Researcher: The target is a bacterial polymerase beta nucleotidyltransferase domain-containing protein: MKKVLLKVIKDVLDTHPDVIFAYLFGSFLESDRFRDVDIGIYIKQDKNPYVISSELKERISRNPEISGKFSADFFDIQILNEAPFYVIGRIMKEGFLVIDKDPDLRKDLVEKVSLKYRECAGILKETI

The starting design is a 65-residue minibinder: SRRLYREARRSLEYGFGNAIESIVDFAKRSGPSPETKLIVRLLFQLVFELFDRLFDRVDRYFDSQ

Predicted structure:
């Protein structure tokens, strides 16, 4: 079931025009007894994150291969575009990249987040 | 409920992340004076202690439900 669910998630994310890249994270990666699926998604600028999140949950849950087994509430979507660097960094470090439609954009974000982490580490070193 | 628990923990994670980012931004704007270093140390200590307690309280509350 986990392999089928991953395929469905990947297909839905791939076909959604406003999704640029996405990571899976949390209990889905860590356990066969997962009770929810956490998805971190970076979307196109000037798009409504609540509408996209709702659309994705519905498209995944209604997919014929898994229909009736997982409700929309089983999926938890975090929009990365405005998340704190700490949150983005944890997701990128611990998560599994499932879709990447713009590798240059994603790499730029990775570099920005990495710089923020190094700056934070340097400041912490000075104050301890 | 599991949904409420997850929403509470996510809110704390975002609050923590935003607080850390604000401290880093303040440190960068203010420069490396001794006074700034003391303020930054106090702010990190307060944020770490506060959020450790908040995460623990959320976990304990939902474990008791």
């Amino acid at each position: 079931m986990k392999k089928v669910l991953l395929k469905v998630i990947k297909d839905v994310l791939d076909t959604h025009p406003d999704v640029i890249f996405a990571y899976l994270f949390g209990s889905f990666l860590e356990s066969d007894r997962f009770r929810d699926v956490d998805i971190g998604i970076y979307i196109k600028q000037d798009k409504n994150p609540y509408v996209i999140s709702s659309e994705l949950k519905e498209r995944i849950s209604r997919n014929p291969e898994i229909s009736g087994k997982f409700s929309a509430d089983f999926f938890d979507i975090q929009i990365l575009n405005e998340a704190p660097f700490y949150v983005i960094g944890r997701i990128m470090k611990e998560g599994f990249l499932v879709i990447d439609k713009d590798p240059d954009l994603r790499k730029d974000l990775v570099e920005k987040v990495s710089l923020k982490y190094r700056e934070c580490a340097g400041i912490l070193k000075e104050t301890i | 409920s599991r949904r409420l628990y997850r929403e509470a923990r996510r809110s704390l994670e975002y609050g923590f992340g935003n607080a850390i980012e604000s401290i880093v931004d303040f440190a960068k704007r203010s420069g490396p004076s001794p006074e700034t270093k003391l303020i930054v140390r106090l702010l990190f200590q307060l944020v770490f202690e506060l959020f450790d307690r908040l995460f623990d309280r959320v976990d304990r509350y939902f474990d008791s439900q």

Where do they meet?

Modeller: The binder's first helix runs from the target's R35, D36, D38 and D76, past Q78 and the P84 to V87 stretch, to a target helix carrying K116 to T127. The binder's second helix also rests there. Every structure and outcome here is a computed prediction, untested by experiment.

Researcher: The first step is N18->F, where the binder's asparagine lies against target P84. Is the variant predicted to bind less or more avidly?

Modeller: More avidly, so it becomes the current lead. F18 touches both A83 and P84, and a ring probably covers this nonpolar patch better than an amide.

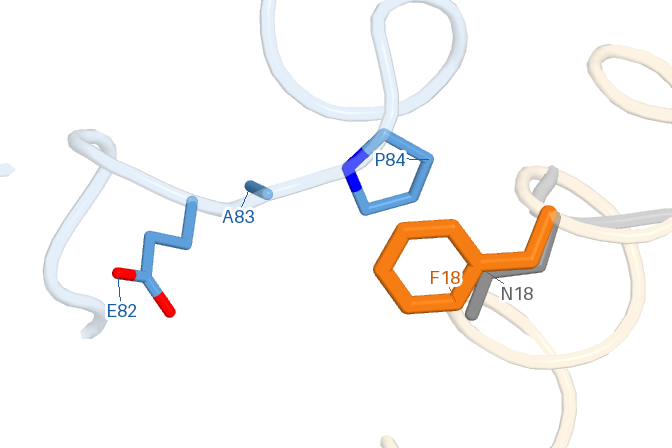
N18->F beside target E82, A83 and P84, with the old side chain gray, the new one orange and target residues blue. Here and below, any dashes link polar atoms that lie close in one sampled model; the text goes by what most predictions agree on, which may be fewer bonds.

Researcher: Binder E21 rests on target F85. Does E21->K disrupt the predicted association?

Modeller: Yes, severely. No reliable bound arrangement emerges. Losing the carboxylate may be the cause, perhaps compounded by a positive charge near target K116.

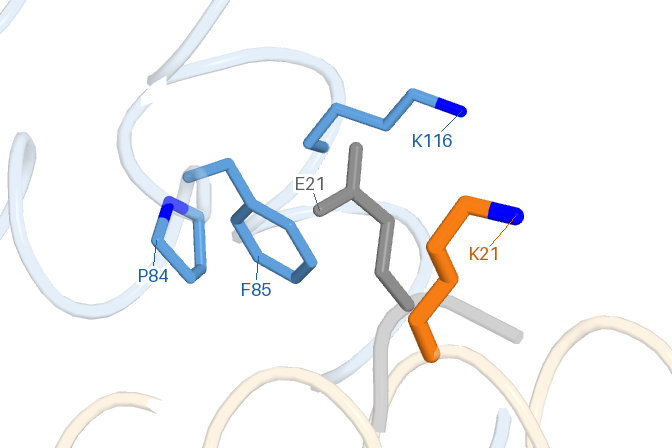
E21->K with target P84, F85 and K116.

Researcher: Does E21->Y, at that same contact with F85, push the expected affinity up or down?

Modeller: Far down, with the binder's placement uncertain. Tyrosine carries no positive charge, so repulsion alone seems unable to explain both results.

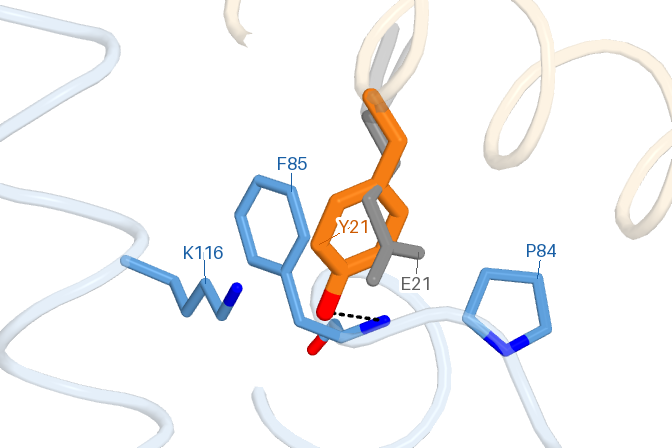
E21->Y with target P84, F85 and K116.

Researcher: Binder R2 lies against target R35 and forms a salt bridge with D36. How avidly is R2->Y predicted to bind?

Modeller: More avidly than the current lead, and it is kept. Y2 lies against both residues and hydrogen-bonds to D36. It likely keeps a polar link while removing the repulsion between arginines.

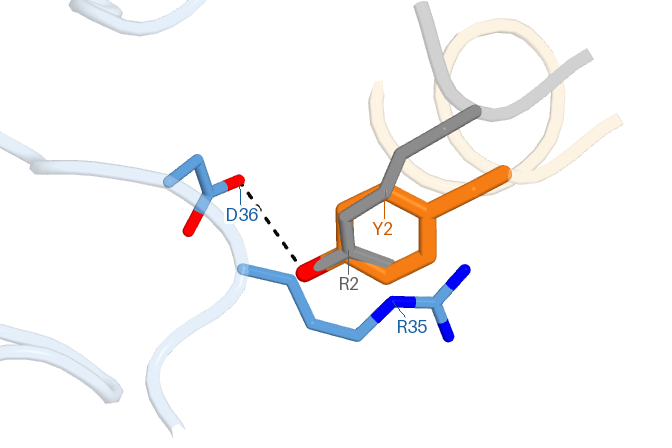
R2->Y with target R35 and D36.

Researcher: Next come E21->I and K37->R together. In the current lead, E21 touches target F85, hydrogen-bonds to its backbone and pairs with K116. Binder K37 only grazes E126 and T127. Is modelled association disrupted?

Modeller: Yes, badly, leaving no dependable complex. The edits aren't separated, but I suspect isoleucine, which can make neither of glutamate's polar bonds.

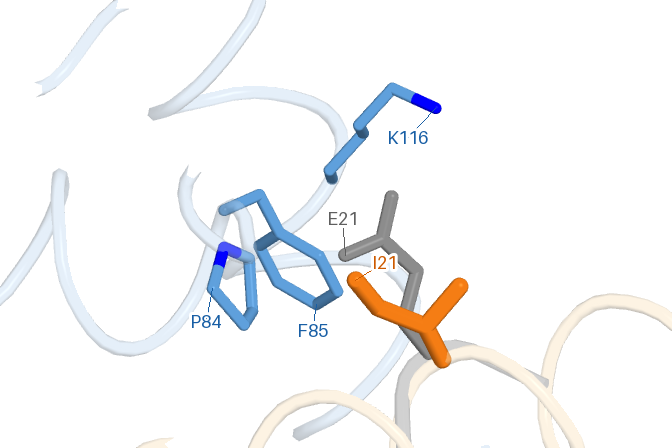
E21->I with target P84, F85 and K116.

Researcher: Binder S30 has no lasting contact with the target. Which way does S30->R move predicted affinity?

Modeller: Neither way, it seems, and serine stays. Arginine finds no steady partner either.

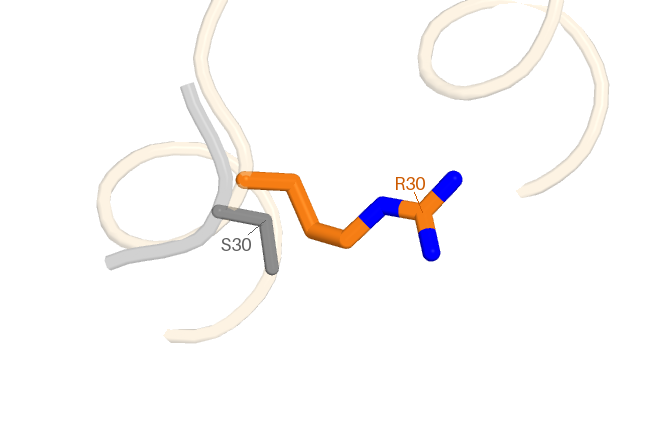
S30->R, with no target residue close enough to draw.

Researcher: F44, on the binder's second helix, sits against target I123 and L124. Should F44->W bind less or more avidly?

Modeller: Less avidly, by prediction. W44 touches C120 and L124 but leaves I123. Binder F48 loses L124, and binder E21 loses its salt bridge to K116. The larger ring may unsettle the surrounding fit.

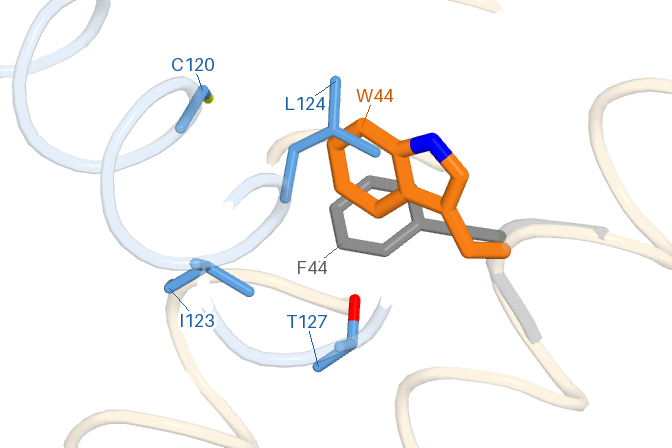
F44->W with target C120, I123, L124 and T127.

Researcher: E21->V replaces the glutamate linking to target F85 and K116. Does it disrupt association in the model?

Modeller: Yes, severely, with no trustworthy placement. Basic, aromatic and branched replacements all fare this way, suggesting that the carboxylate's polar bonds anchor the binder.

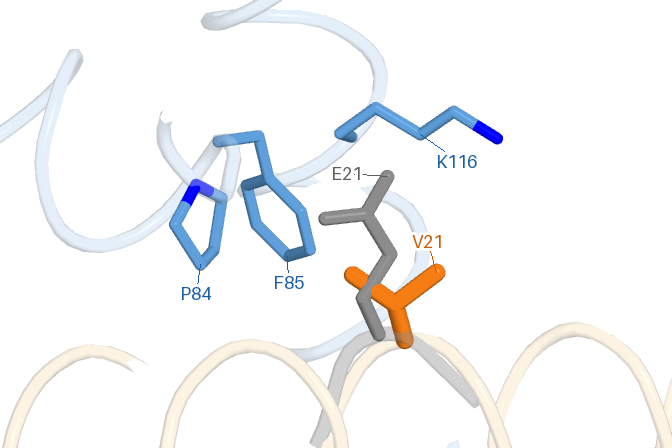
E21->V with target P84, F85 and K116.

Researcher: Now take Y14->W with V40->I. Binder Y14 hydrogen-bonds to target Q78 and lies against it, A83, P84 and V87, while V40 touches T127. Does computed affinity go up or down?

Modeller: Up, and both edits join the current lead. W14 keeps the hydrogen bond, covers A83, P84 and V87, and reaches E82. I40 still touches T127. The broader ring may help, but neither edit can take the credit alone.

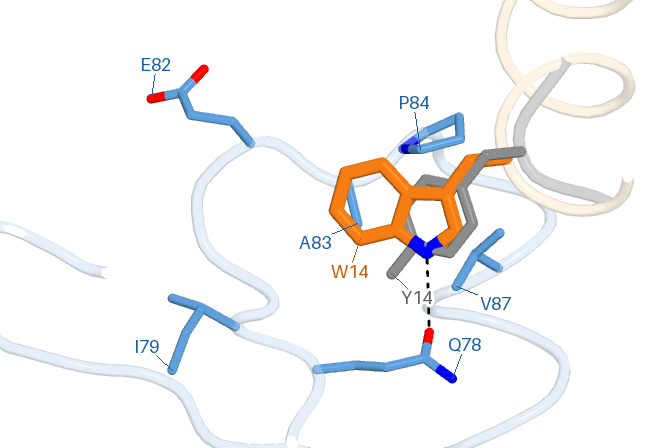
Y14->W with target Q78, E82, A83, P84 and V87.

Researcher: W14->F changes that tryptophan, and alongside it F16->M changes a binder ring resting on target Y86. Is predicted binding less or more avid?

Modeller: Much less avid. F14 keeps A83, P84 and V87 but loses E82 and the hydrogen bond to Q78, while M16 still touches Y86. The missing donor could matter, as could the lost ring at 16.

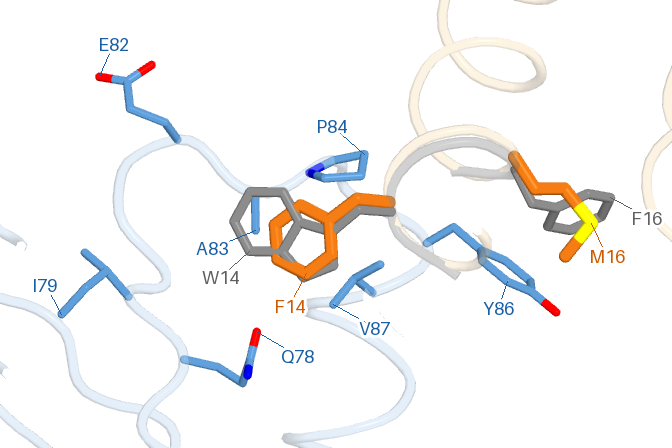
W14->F and F16->M with target Q78, E82, A83, P84, Y86 and V87.

Researcher: Binder F44 now contacts target C120, I123 and L124. Does F44->M disrupt the modelled association?

Modeller: No, it is essentially unaffected, and phenylalanine stays. Methionine reaches the same residues, so an aromatic ring seems unnecessary here.

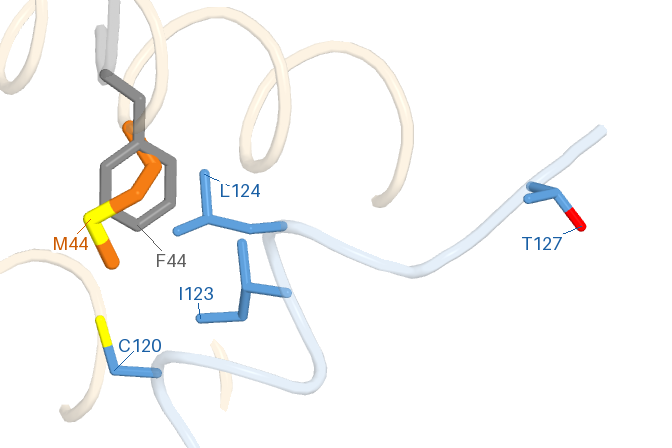
F44->M with target C120, I123, L124 and T127.

Researcher: And does F44->S, against that same patch, raise or lower expected affinity?

Modeller: It lowers it. Serine just brushes L124, probably being too small and polar to cover the patch.

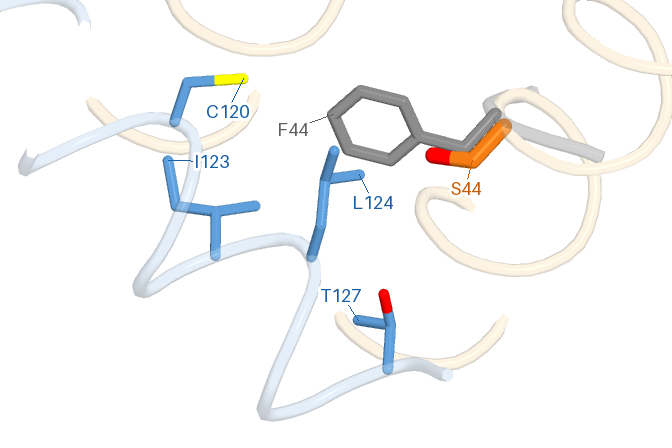
F44->S with target C120, I123, L124 and T127.

Researcher: Binder E13 forms a salt bridge with target R90. Is E13->I predicted to bind less or more avidly?

Modeller: About equally, so it isn't adopted. Isoleucine only skims Y86, V87 and R90. The bridge appears dispensable.

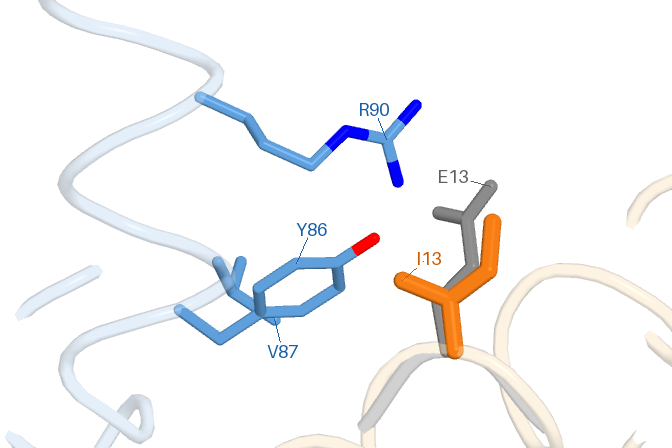
E13->I with target Y86, V87 and R90.

Researcher: Binder R3 touches target D73 and pairs with its charge. Does R3->K disrupt computed association?

Modeller: No, it is about the same, and arginine remains. Lysine keeps the contact and salt bridge, so either basic residue seems to serve.

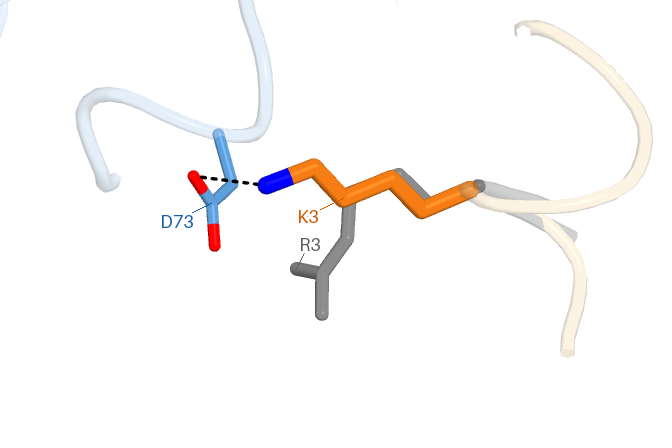
R3->K with target D73.

Researcher: Consider Y2->E with G17->K. Binder Y2 lies on target R35 and D36, hydrogen-bonding to the latter, and G17 hardly reaches P84 and Y86. Where does predicted affinity go?

Modeller: Sharply down, with no convincing bound position. Glutamate might repel D36, or lysine might not fit where glycine sits close to the target. This step can't distinguish them.

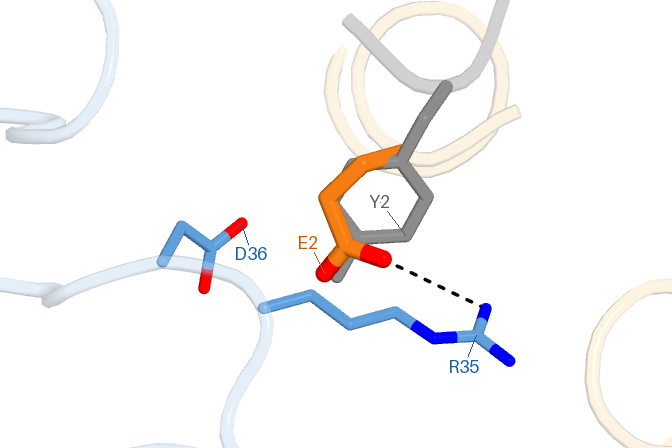
Y2->E with target R35 and D36.

Researcher: Binder R10 forms a salt bridge with target D76 and leans on Q78. Is R10->E expected to bind less or more avidly?

Modeller: About equally, and the current lead stands. E10 sits near the like charges of D38 and D76, so the contacts don't explain the tolerance.

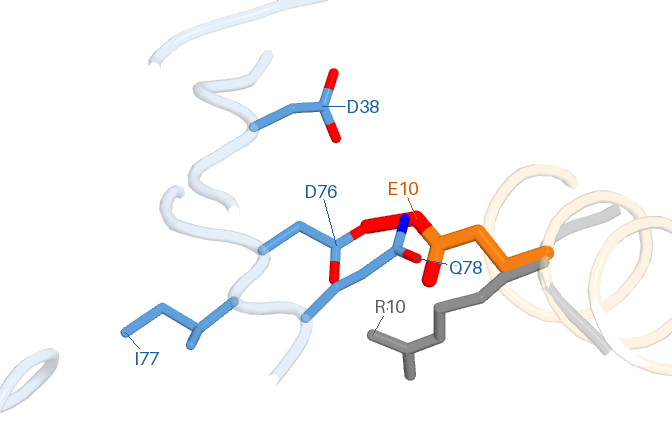
R10->E with target D38, D76 and Q78.

Researcher: W14->M comes with F18->M. Binder W14 bonds to target Q78 and covers E82, A83, P84 and V87, while F18 touches P84. Is predicted association disrupted?

Modeller: Yes, it weakens. M14 retains only P84 and V87, and M18 still touches P84. Reduced coverage and the lost hydrogen bond are plausible causes, though either edit could contribute.

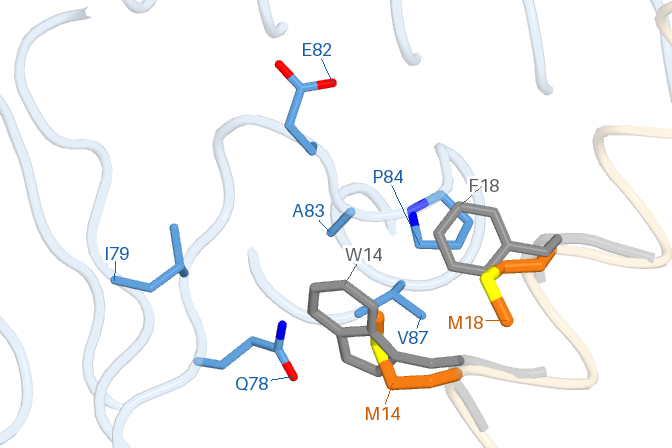
W14->M and F18->M with target Q78, E82, A83, P84 and V87.

Researcher: Binder R41 rests against target T127. Does R41->S push modelled affinity up or down?

Modeller: Neither, apparently, so arginine stays. Serine keeps the contact and hydrogen-bonds to the T127 backbone, suggesting the long, charged side chain isn't needed.

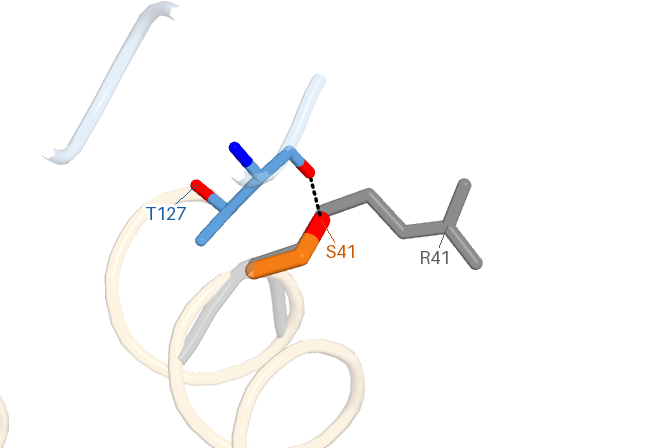
R41->S with target T127.

Researcher: Which design comes out best overall?

Modeller: The one carrying R2->Y, Y14->W, N18->F and V40->I. It has a confidently modelled interface and is predicted to bind far better than the start: SYRLYREARRSLEWGFGFAIESIVDFAKRSGPSPETKLIIRLLFQLVFELFDRLFDRVDRYFDSQ

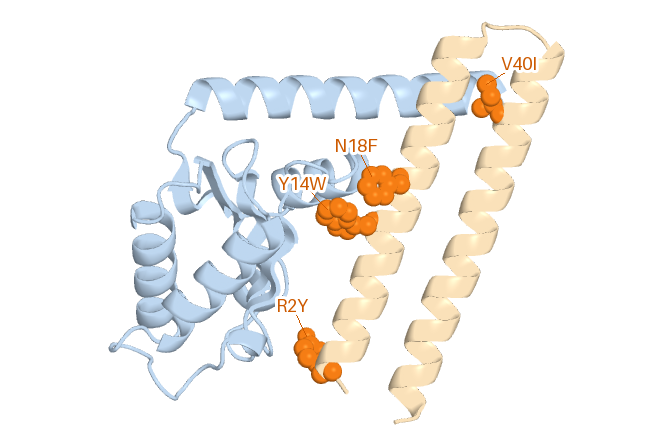
The final complex, with the target pale blue, the binder pale orange and side chains that differ from the start as orange spheres.

Researcher: What does this target want from a binder?

Modeller: The predictions most clearly favor glutamate at binder position 21, reaching the target's F85 backbone and K116. They favor phenylalanine at 18 over target P84, tyrosine at 2 beside R35 and D36, and a sizeable hydrophobic residue at 44, phenylalanine or methionine, against C120, I123 and L124. At 14 they lean toward a ring that can hydrogen-bond to Q78, although that evidence, like the support for isoleucine at 40, comes only from paired edits. Positions 3, 10, 13, 30 and 41 tolerate the replacements tried.

They argue against replacing E21, putting tryptophan or serine at 44, giving up the rings at 14 and 18 together, or combining W14->F with F16->M or Y2->E with G17->K.